Design review of an antibody Fv against a Sarcina SH3 domain-containing protein

This site posed a problem of mixed chemistry. It was built mostly from loops rich in arginine, tyrosine and side-chain amides, so a binder had to cover aromatic surfaces while satisfying the charged and polar groups between them. The target was an SH3 domain-containing protein from an unclassified Sarcina, and the binder was an antibody Fv. All structures and binding changes described here were computed, not observed.

Target sequence: MSEFENNENIINDEELDEVAGGRGSSHHWKTVTCHVQRGYLALRSAPAYKRENELDQIYNGHQFKIRPDKRSGAYVWSKYHGIEGWTNSNYSR

Starting design: VH: QVQLQESGPGLVKPSETLSLTCTVSGGSIKGYEVSWIRQPPGKGLEWIGYIYGIGITNYNPSLKSRVTISVDTAKNQFSLNLNSVTAADTAVYYCARSWLTEGPDNGYIIKEMVWGQGTPVTVSS VL: DIVMTQSPLSLPVTPGEPASMSCRSSQSLLDSNGYTYLDWYLQKPGQSPQLLIYLASNRASGVSDRFSGSGSGTNFTLKISRVEAEDVGVYYCMQISPNSDTFGPGTKVDIK

In silico complex, binder last:
Amino acid sequence: MSEFENNENIINDEELDEVAGGRGSSHHWKTVTCHVQRGYLALRSAPAYKRENELDQIYNGHQFKIRPDKRSGAYVWSKYHGIEGWTNSNYSR
Amino acid sequence: QVQLQESGPGLVKPSETLSLTCTVSGGSIKGYEVSWIRQPPGKGLEWIGYIYGIGITNYNPSLKSRVTISVDTAKNQFSLNLNSVTAADTAVYYCARSWLTEGPDNGYIIKEMVWGQGTPVTVSS
Amino acid sequence: DIVMTQSPLSLPVTPGEPASMSCRSSQSLLDSNGYTYLDWYLQKPGQSPQLLIYLASNRASGVSDRFSGSGSGTNFTLKISRVEAEDVGVYYCMQISPNSDTFGPGTKVDIK
């Protein structure tokens, strides 16, 4: 029995992104959806694949915000549940 | 130090439901995949299923119609229900916790796994 | 369903000598990024299983460098370069896929 589906927390930040709109290389958040085959996409305190830098877990199909203009390698600056950090951009679109 | 402990009845009658609980201490279930595995007497390991996040489950196809795995995050526990048991379900049942996240290049990796000590269950009238 | 097989099912060994065992999957375990989703576990007598090798060739933390894993696609090998008495037990390979895990039947390693 699946008791832990809750989509309301997933969507809370999208309104900010829509108001900001797209402006050059700065200042806006884009809404993306997490796509992982198994497990989760980590929100990280640094743009590196390390257990100790995980701030939060983003599950498949959940939405969050990114700054497309702020990147480090495969990592993009992201916001999820009010926390900012890095996510591997290969796992969102 | 993270420890997992299985609990539940060691004897279950045929056609009834086997219910087991795994209690995690010294660590969290959040951010981990949790699993049930069993081992019939004198035989190998058989994966039963896993649950991650707030309820995303996958079950062994041969058991899927009878299996439910659930999580109680408030108690730091997860459970197994196996319906309509027969003698073939006699086994030692293990719970396990695995760290599984996105890989560095679009993959997924199990780097850490902690097992419970196992609890024997006999299905007998 | 992915079927896993192991050979031999029983492997008598002599301390101080090398040992080798095989695992085969019915489907390739190699993903598009070059990762091979195969683990090896050891279950010593009376104990819970423990992870030895992950992603076909990486030793888990605390595992002796006497153990090595190799293989690609559907054929995998676990080697022990110099057997010790503490190495006895059953060795399982396991495939990890997005929707399931599957253990092989095990190779039982015993001292001759």
């Amino acid at each position: 029995m699946s008791e832990f589906e809750n989509n309301e927390n997933i969507i809370n930040d999208e309104e900010l992104d829509e108001v900001a709109g797209g402006r050059g290389s700065s200042h806006h958040w884009k809404t993306v959806t997490c796509h992982v085959q198994r497990g989760y996409l980590a929100l990280r305190s640094a743009p590196a694949y390390k257990r100790e830098n995980e701030l939060d877990q983003i599950y498949n199909g959940h939405q969050f915000k990114i700054r497309p203009d702020k990147r480090s390698g495969a990592y993009v600056w992201s916001k999820y549940h009010g926390i900012e950090g890095w996510t591997n951009s290969n796992y969102s679109r | 130090q993270v420890q997992l402990q299985e609990s539940g009845p060691g004897l279950v009658k045929p056609s009834e439901t086997l219910s087991l609980t795994c209690t995690v201490s010294g660590g969290s279930i959040k951010g981990y995949e949790v699993s049930w595995i069993r081992q019939p007497p004198g035989k190998g390991l058989e994966w039963i299923g896993y649950i991650y996040g707030i309820g995303i489950t996958n079950y062994n196809p041969s058991l899927k119609s009878r299996v439910t795995i659930s999580v109680d995050t408030a108690k730091n526990q997860f459970s197994l229900n196996l319906n309509s048991v027969t003698a073939a379900d006699t086994a030692v049942y293990y719970c396990a916790r695995s760290w599984l996240t996105e890989g560095p290049d679009n993959g997924y990796i199990i780097k850490e796994m902690v097992w419970g000590q196992g609890t024997p269950v006999t299905v007998s009238s | 369903d992915i079927v896993m097989t192991q050979s031999p099912l029983s492997l008598p060994v002599t301390p101080g000598e090398p040992a080798s065992m095989s695992c085969r999957s019915s489907q390739s375990l190699l993903d598009s990024n070059g990762y091979t989703y195969l683990d090896w576990y050891l279950q010593k007598p009376g104990q819970s299983p423990q992870l030895l090798i992950y992603l076909a060739s990486n030793r888990a933390s605390g595992v002796s460098d006497r153990f090595s894993g190799s293989g690609s696609g559907t054929n995998f090998t676990l080697k022990i370069s110099r057997v010790e008495a503490e190495d006895v037990g059953v060795y399982y390979c396991m495939q990890i896929s997005p929707n399931s895990d599957t253990f092989g039947p095990g190779t039982k390693v015993d001292i001759k």

Binder residues carry H: or L: for the heavy or light chain, and target residues have no prefix. Numbering is sequential along each chain. At the start, CDR-H3 lay against Tyr40, Tyr49 and Tyr91, while H:Glu33 and L:Asp101 formed salt bridges with Arg38.

The H:Trp99Glu and H:Gly107Leu variant showed reduced predicted binding and was dropped. The tryptophan had hydrogen-bonded to Tyr40 and rested against it and Arg51, while the glycine backbone had bonded to Tyr91. The variant could not be placed reliably, so lost aromatic packing and crowding by leucine were only possible causes.

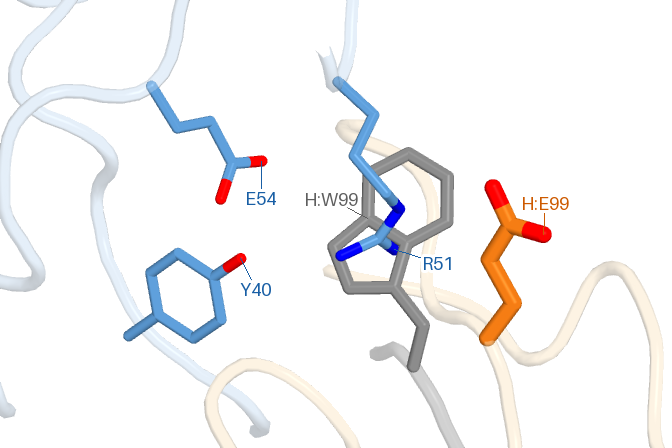
H:Trp99Glu near Tyr40, Arg51 and Glu54, with the old side chain gray, the new one orange and target residues blue. Each close-up shows one of several predicted models, with close polar atoms joined by dashes; the text counts only contacts that most of the models share.

The H:Gly53Tyr variant, set against the starting design, was a stronger predicted binder and became the working design. Glycine at this CDR-H2 position had made no lasting contact, whereas tyrosine lay against Tyr59. The added aromatic contact probably accounted for the gain.

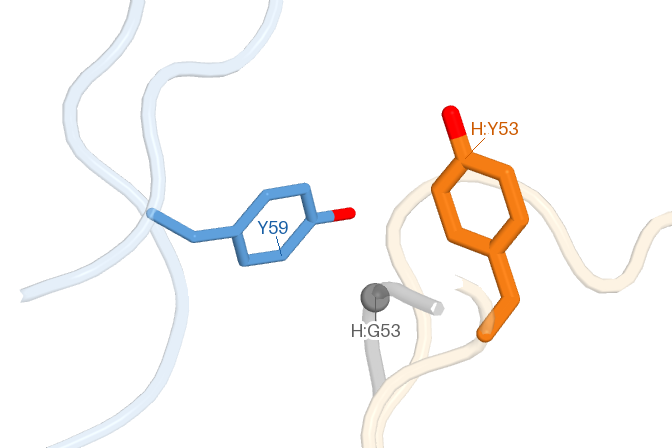
H:Gly53Tyr beside target Tyr59.

By the model's reckoning, the H:Tyr52Phe and H:Ile56Leu variant bound more weakly than the working design, and it was discarded. Phenylalanine kept the packing with Gly39 and Tyr59 and reached Tyr40, but lacked the hydroxyl to bond with the Gly39 backbone. Leucine lost the isoleucine's faint contacts, and packing against Tyr49 thinned elsewhere. The missing hydrogen bond was a plausible cause, though it was not isolated.

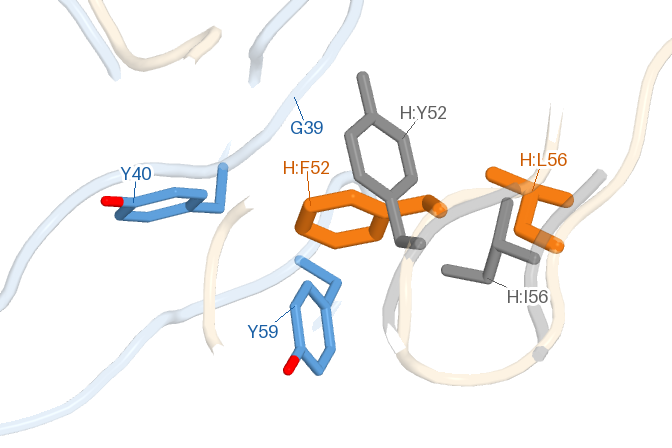
H:Tyr52Phe and H:Ile56Leu near Gly39, Tyr40 and Tyr59, with the old binder overlaid on the new pose.

For the H:Tyr108Asp and L:Tyr37Trp variant, predicted affinity was higher than the working design's, and both mutations were kept. H:Asp108 gave up the tyrosine's contact with Arg38 and only grazed Tyr49. In CDR-L1, the larger tryptophan covered both Gln37 and Arg38, where tyrosine had covered Gln37 alone. The light chain thus seemed to take over packing against the arginine, while the added acid may have suited this basic site.

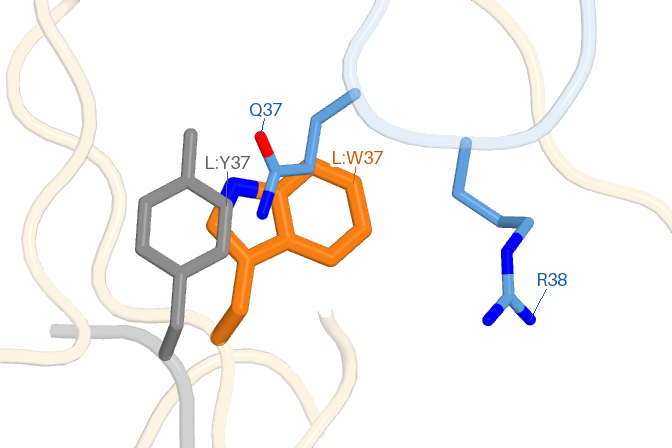
L:Tyr37Trp beside target Gln37 and Arg38.

The binder with H:Gly31Ala and H:Ile109Met was a stronger predicted hit and replaced the working design. Alanine in CDR-H1 turned glancing contacts with Tyr40 and Gln57 into packing. The long, flexible methionine reached Val36 and Tyr91, whereas isoleucine had merely brushed Tyr49. Either nonpolar gain could have outweighed the contacts lost elsewhere, including a backbone bond between H:Glu102 and Tyr40.

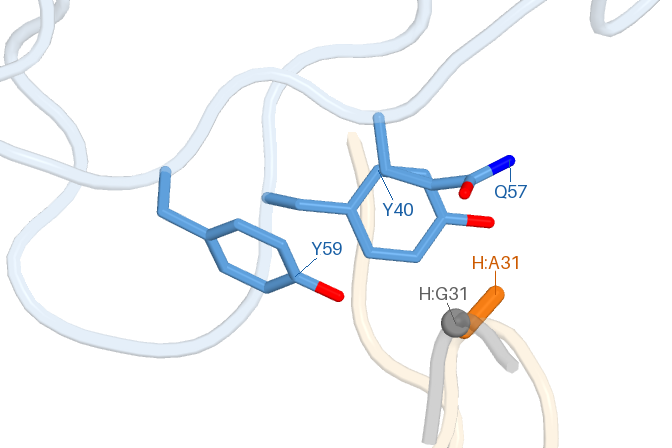
H:Gly31Ala near target Tyr40, Gln57 and Tyr59.

The H:Ala31Gly and L:Tyr35His variant showed improved predicted binding and was carried forward. Restoring glycine surrendered the alanine's packing, which suggested that the methyl group was dispensable. Histidine stayed against Tyr91 without the tyrosine's hydrogen bond, and H:Tyr53 gained a bond to Gln57. With losses at both mutated positions, the contacts did not readily explain the improvement.

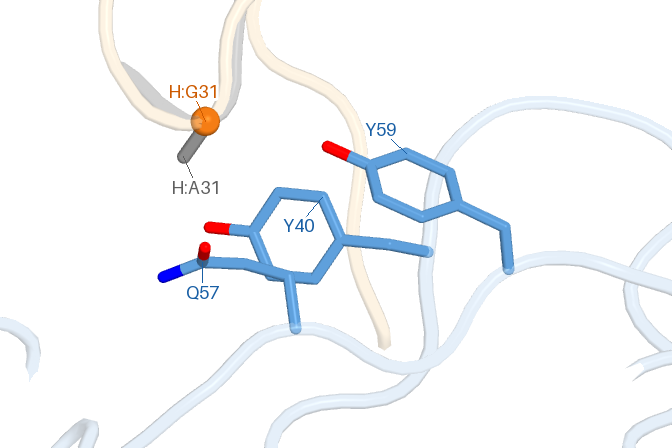
H:Ala31Gly near target Tyr40, Gln57 and Tyr59.

The H:Gly31Asp and H:Pro104Asp variant, set against the working design, was a weaker predicted binder and was set aside. H:Asp31 settled against Gln57, which lost its bond to H:Tyr53, and H:Asp104 retained the proline's contact with Tyr49. Neither acid found a salt bridge, so the cost may have come from partly burying unpaired charge or from losing the proline's rigidity.

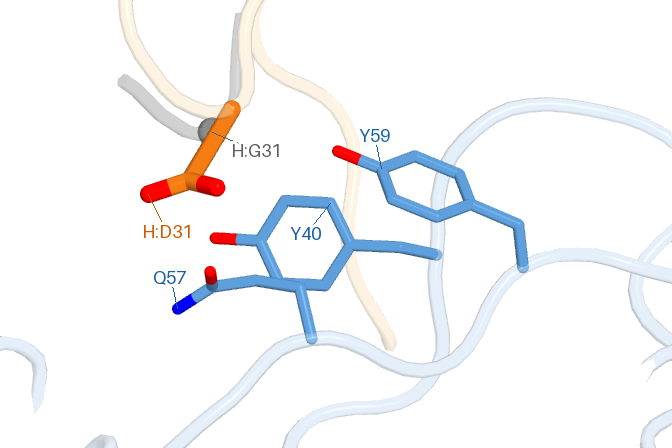
H:Gly31Asp near target Tyr40, Gln57 and Tyr59.

By the model's reckoning, the H:Glu102Asp and L:Ser97Gly variant bound about as well as the working design, which stayed unchanged. The shorter acid preserved the salt bridge with Arg44 and the hydrogen bond to the Ala42 backbone. In CDR-L3, serine had skimmed Gln37, while glycine made a backbone bond to Arg38. Hydrogen bonds gained and lost across the interface appeared to balance.

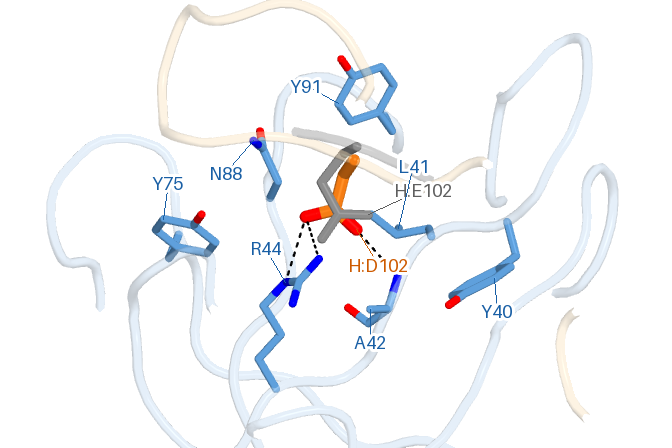
H:Glu102Asp among target Leu41, Ala42, Arg44, Asn88 and Tyr91.

For H:Glu102Asp alone, predicted affinity was similar to the working design's, and the mutation was not adopted. Aspartate again held Arg44 and the Ala42 backbone, so the position seemed to accept either length of acid. By comparison, L:Ser97Gly had probably contributed little.

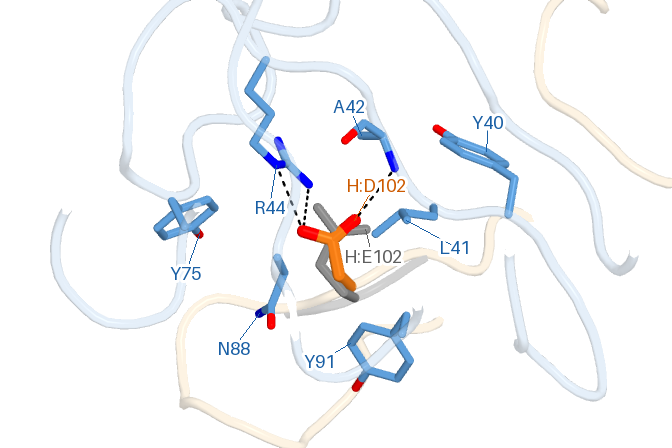
H:Glu102Asp with target Ala42, Arg44 and their neighbours.

The binder with H:Tyr53Gly and L:Ser97Gly was a comparable predicted hit, and the working design stood. Removing the tyrosine cost its bond to Gln57, while L:Gly97 again bonded to Arg38. Either that bond compensated, or the tyrosine mattered less in this background than when it was introduced.

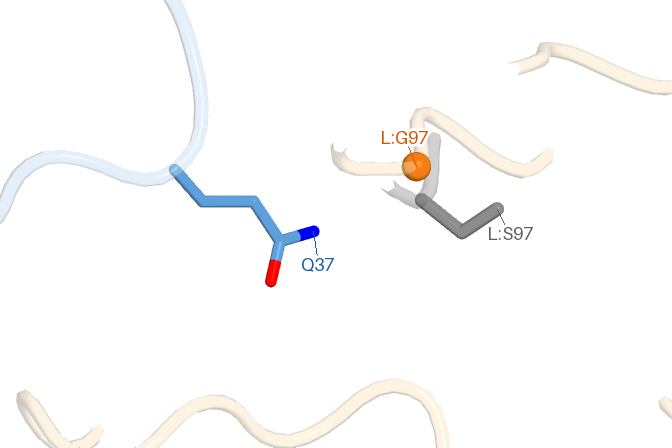
L:Ser97Gly beside target Gln37.

The H:Gly31Tyr, L:Asp31Phe and L:Asp101Asn variant showed greatly reduced predicted binding and was rejected. H:Gly31 and L:Asp31 had touched the target only lightly, but L:Asp101 had formed a salt bridge with Arg38. No dependable pose emerged. Neutralizing that acid was a likely liability, although the two bulky rings could also have been responsible.

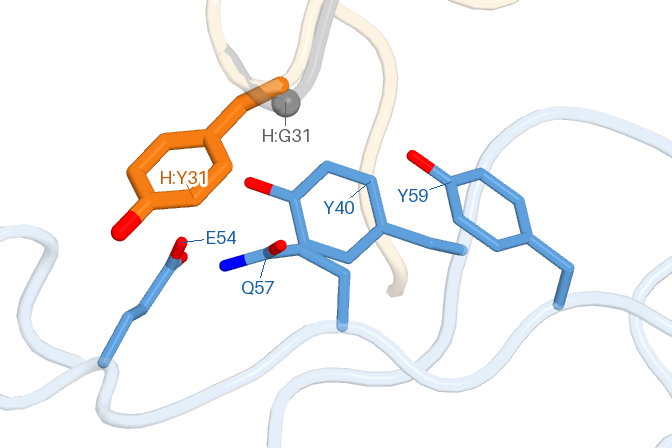
H:Gly31Tyr near target Tyr40, Glu54, Gln57 and Tyr59.

The H:Asn106His and L:His35Ser variant, set against the working design, was a weaker predicted binder and was not kept. H:His106 only grazed Asn90, to which asparagine had hydrogen-bonded, and the small L:Ser35 lost the ring contact with Tyr91. Both changes plausibly loosened the hold on the same target loop.

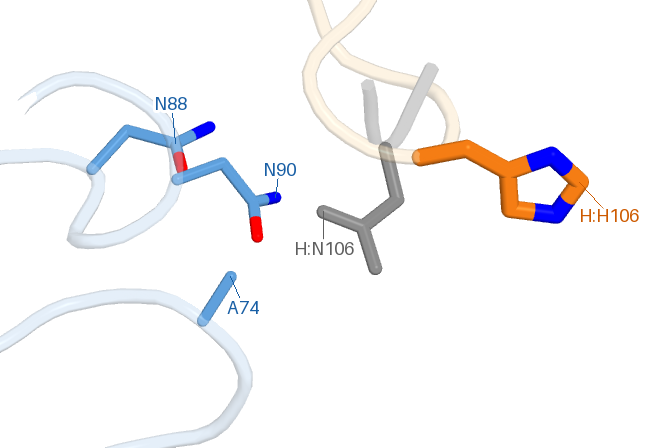
H:Asn106His near target Ala74, Asn88 and Asn90.

By the model's reckoning, the H:Glu102Ile and H:Asp108Trp variant bound more weakly than the working design, and it was dropped. Isoleucine still lay against Leu41, Asn88 and Tyr91, but its side chain could neither pair with Arg44 nor bond to Ala42. Tryptophan hardly reached Tyr91 and lost the aspartate's backbone bond to it. Hydrophobic bulk apparently did not replace these polar contacts.

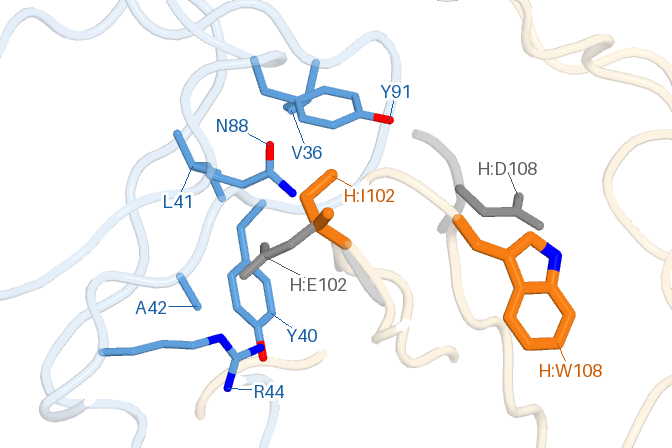
H:Glu102Ile and H:Asp108Trp near target Leu41, Ala42, Arg44, Asn88 and Tyr91.

For the H:Leu100Glu, H:Gly107Ser and L:Pro98Gly variant, predicted affinity was far lower, and the working design was retained. Leucine had rested on Arg38 and Gly39 and paired its backbone with that of Tyr40. The binder now took a different pose, with the glutamate engaging Tyr49 and Lys50. H:Ser107 lost the glycine's light contacts with Asn90 and Tyr91, and L:Gly98 lost the proline's packing with Gln37. The new salt bridge to Lys50 evidently did not repay the rearrangement, which could not be traced to any one mutation.

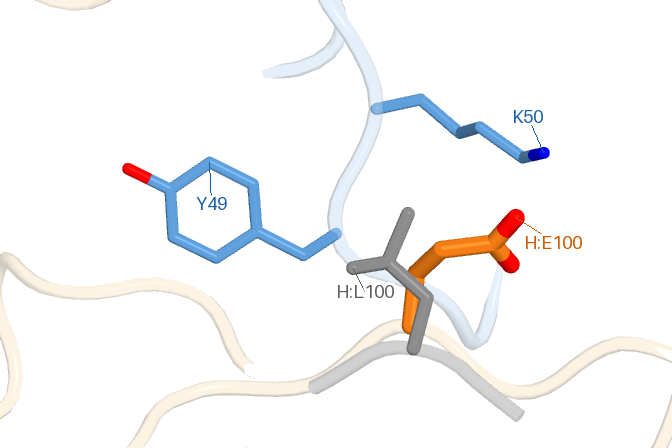
H:Leu100Glu near Tyr49 and Lys50, with the old binder overlaid on the new pose.

The binder with H:Tyr53Gly, H:Leu100Ile and H:Asn106Pro was a stronger predicted hit and became the working design. Glycine gave up the bond to Gln57, and isoleucine reproduced the leucine's contacts. Where asparagine had bonded to Asn90, proline sat against Ala74 and made backbone hydrogen bonds to both Asn88 and Asn90. Proline may have steadied CDR-H3 in a useful shape, but its effect was not tested alone.

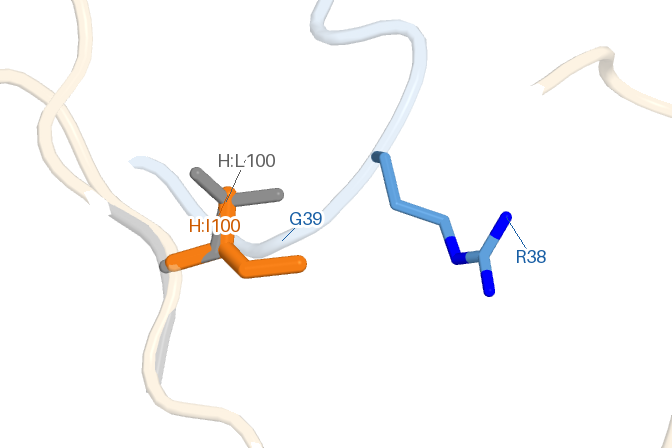
H:Leu100Ile beside target Arg38 and Gly39.

That variant was the best overall, with a confidently modelled interface and far better predicted binding than the start. It carried H:Leu100Ile, H:Asn106Pro, H:Tyr108Asp, H:Ile109Met, L:Tyr35His and L:Tyr37Trp, while H:31 and H:53 had returned to glycine.

Final design: VH: QVQLQESGPGLVKPSETLSLTCTVSGGSIKGYEVSWIRQPPGKGLEWIGYIYGIGITNYNPSLKSRVTISVDTAKNQFSLNLNSVTAADTAVYYCARSWITEGPDPGDMIKEMVWGQGTPVTVSS VL: DIVMTQSPLSLPVTPGEPASMSCRSSQSLLDSNGHTWLDWYLQKPGQSPQLLIYLASNRASGVSDRFSGSGSGTNFTLKISRVEAEDVGVYYCMQISPNSDTFGPGTKVDIK

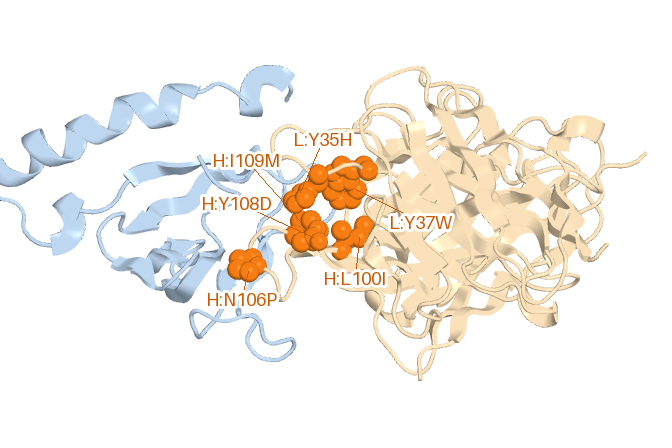
The final complex, with the target pale blue, the binder pale orange and side chains that differ from the start as orange spheres.

Overall, the predictions favored acids facing the target's arginines: H:Glu33 and L:Asp101 at Arg38, and either glutamate or aspartate at H:102 for Arg44. Around them, the preferred designs had H:Trp99 on Tyr40, a branched nonpolar residue at H:100, H:Tyr52 bonded to Gly39, and L:Trp37 across Gln37 and Arg38. H:Pro106, H:Met109 and a ring at L:35 covered the stretch from Asn88 to Tyr91. The predictions disfavored variants that removed an arginine's acidic partner, put acids at the packing positions H:99, H:100 or H:104, or enlarged H:31 beyond alanine. Most of these preferences came from combined mutations and remained inferences for any single position.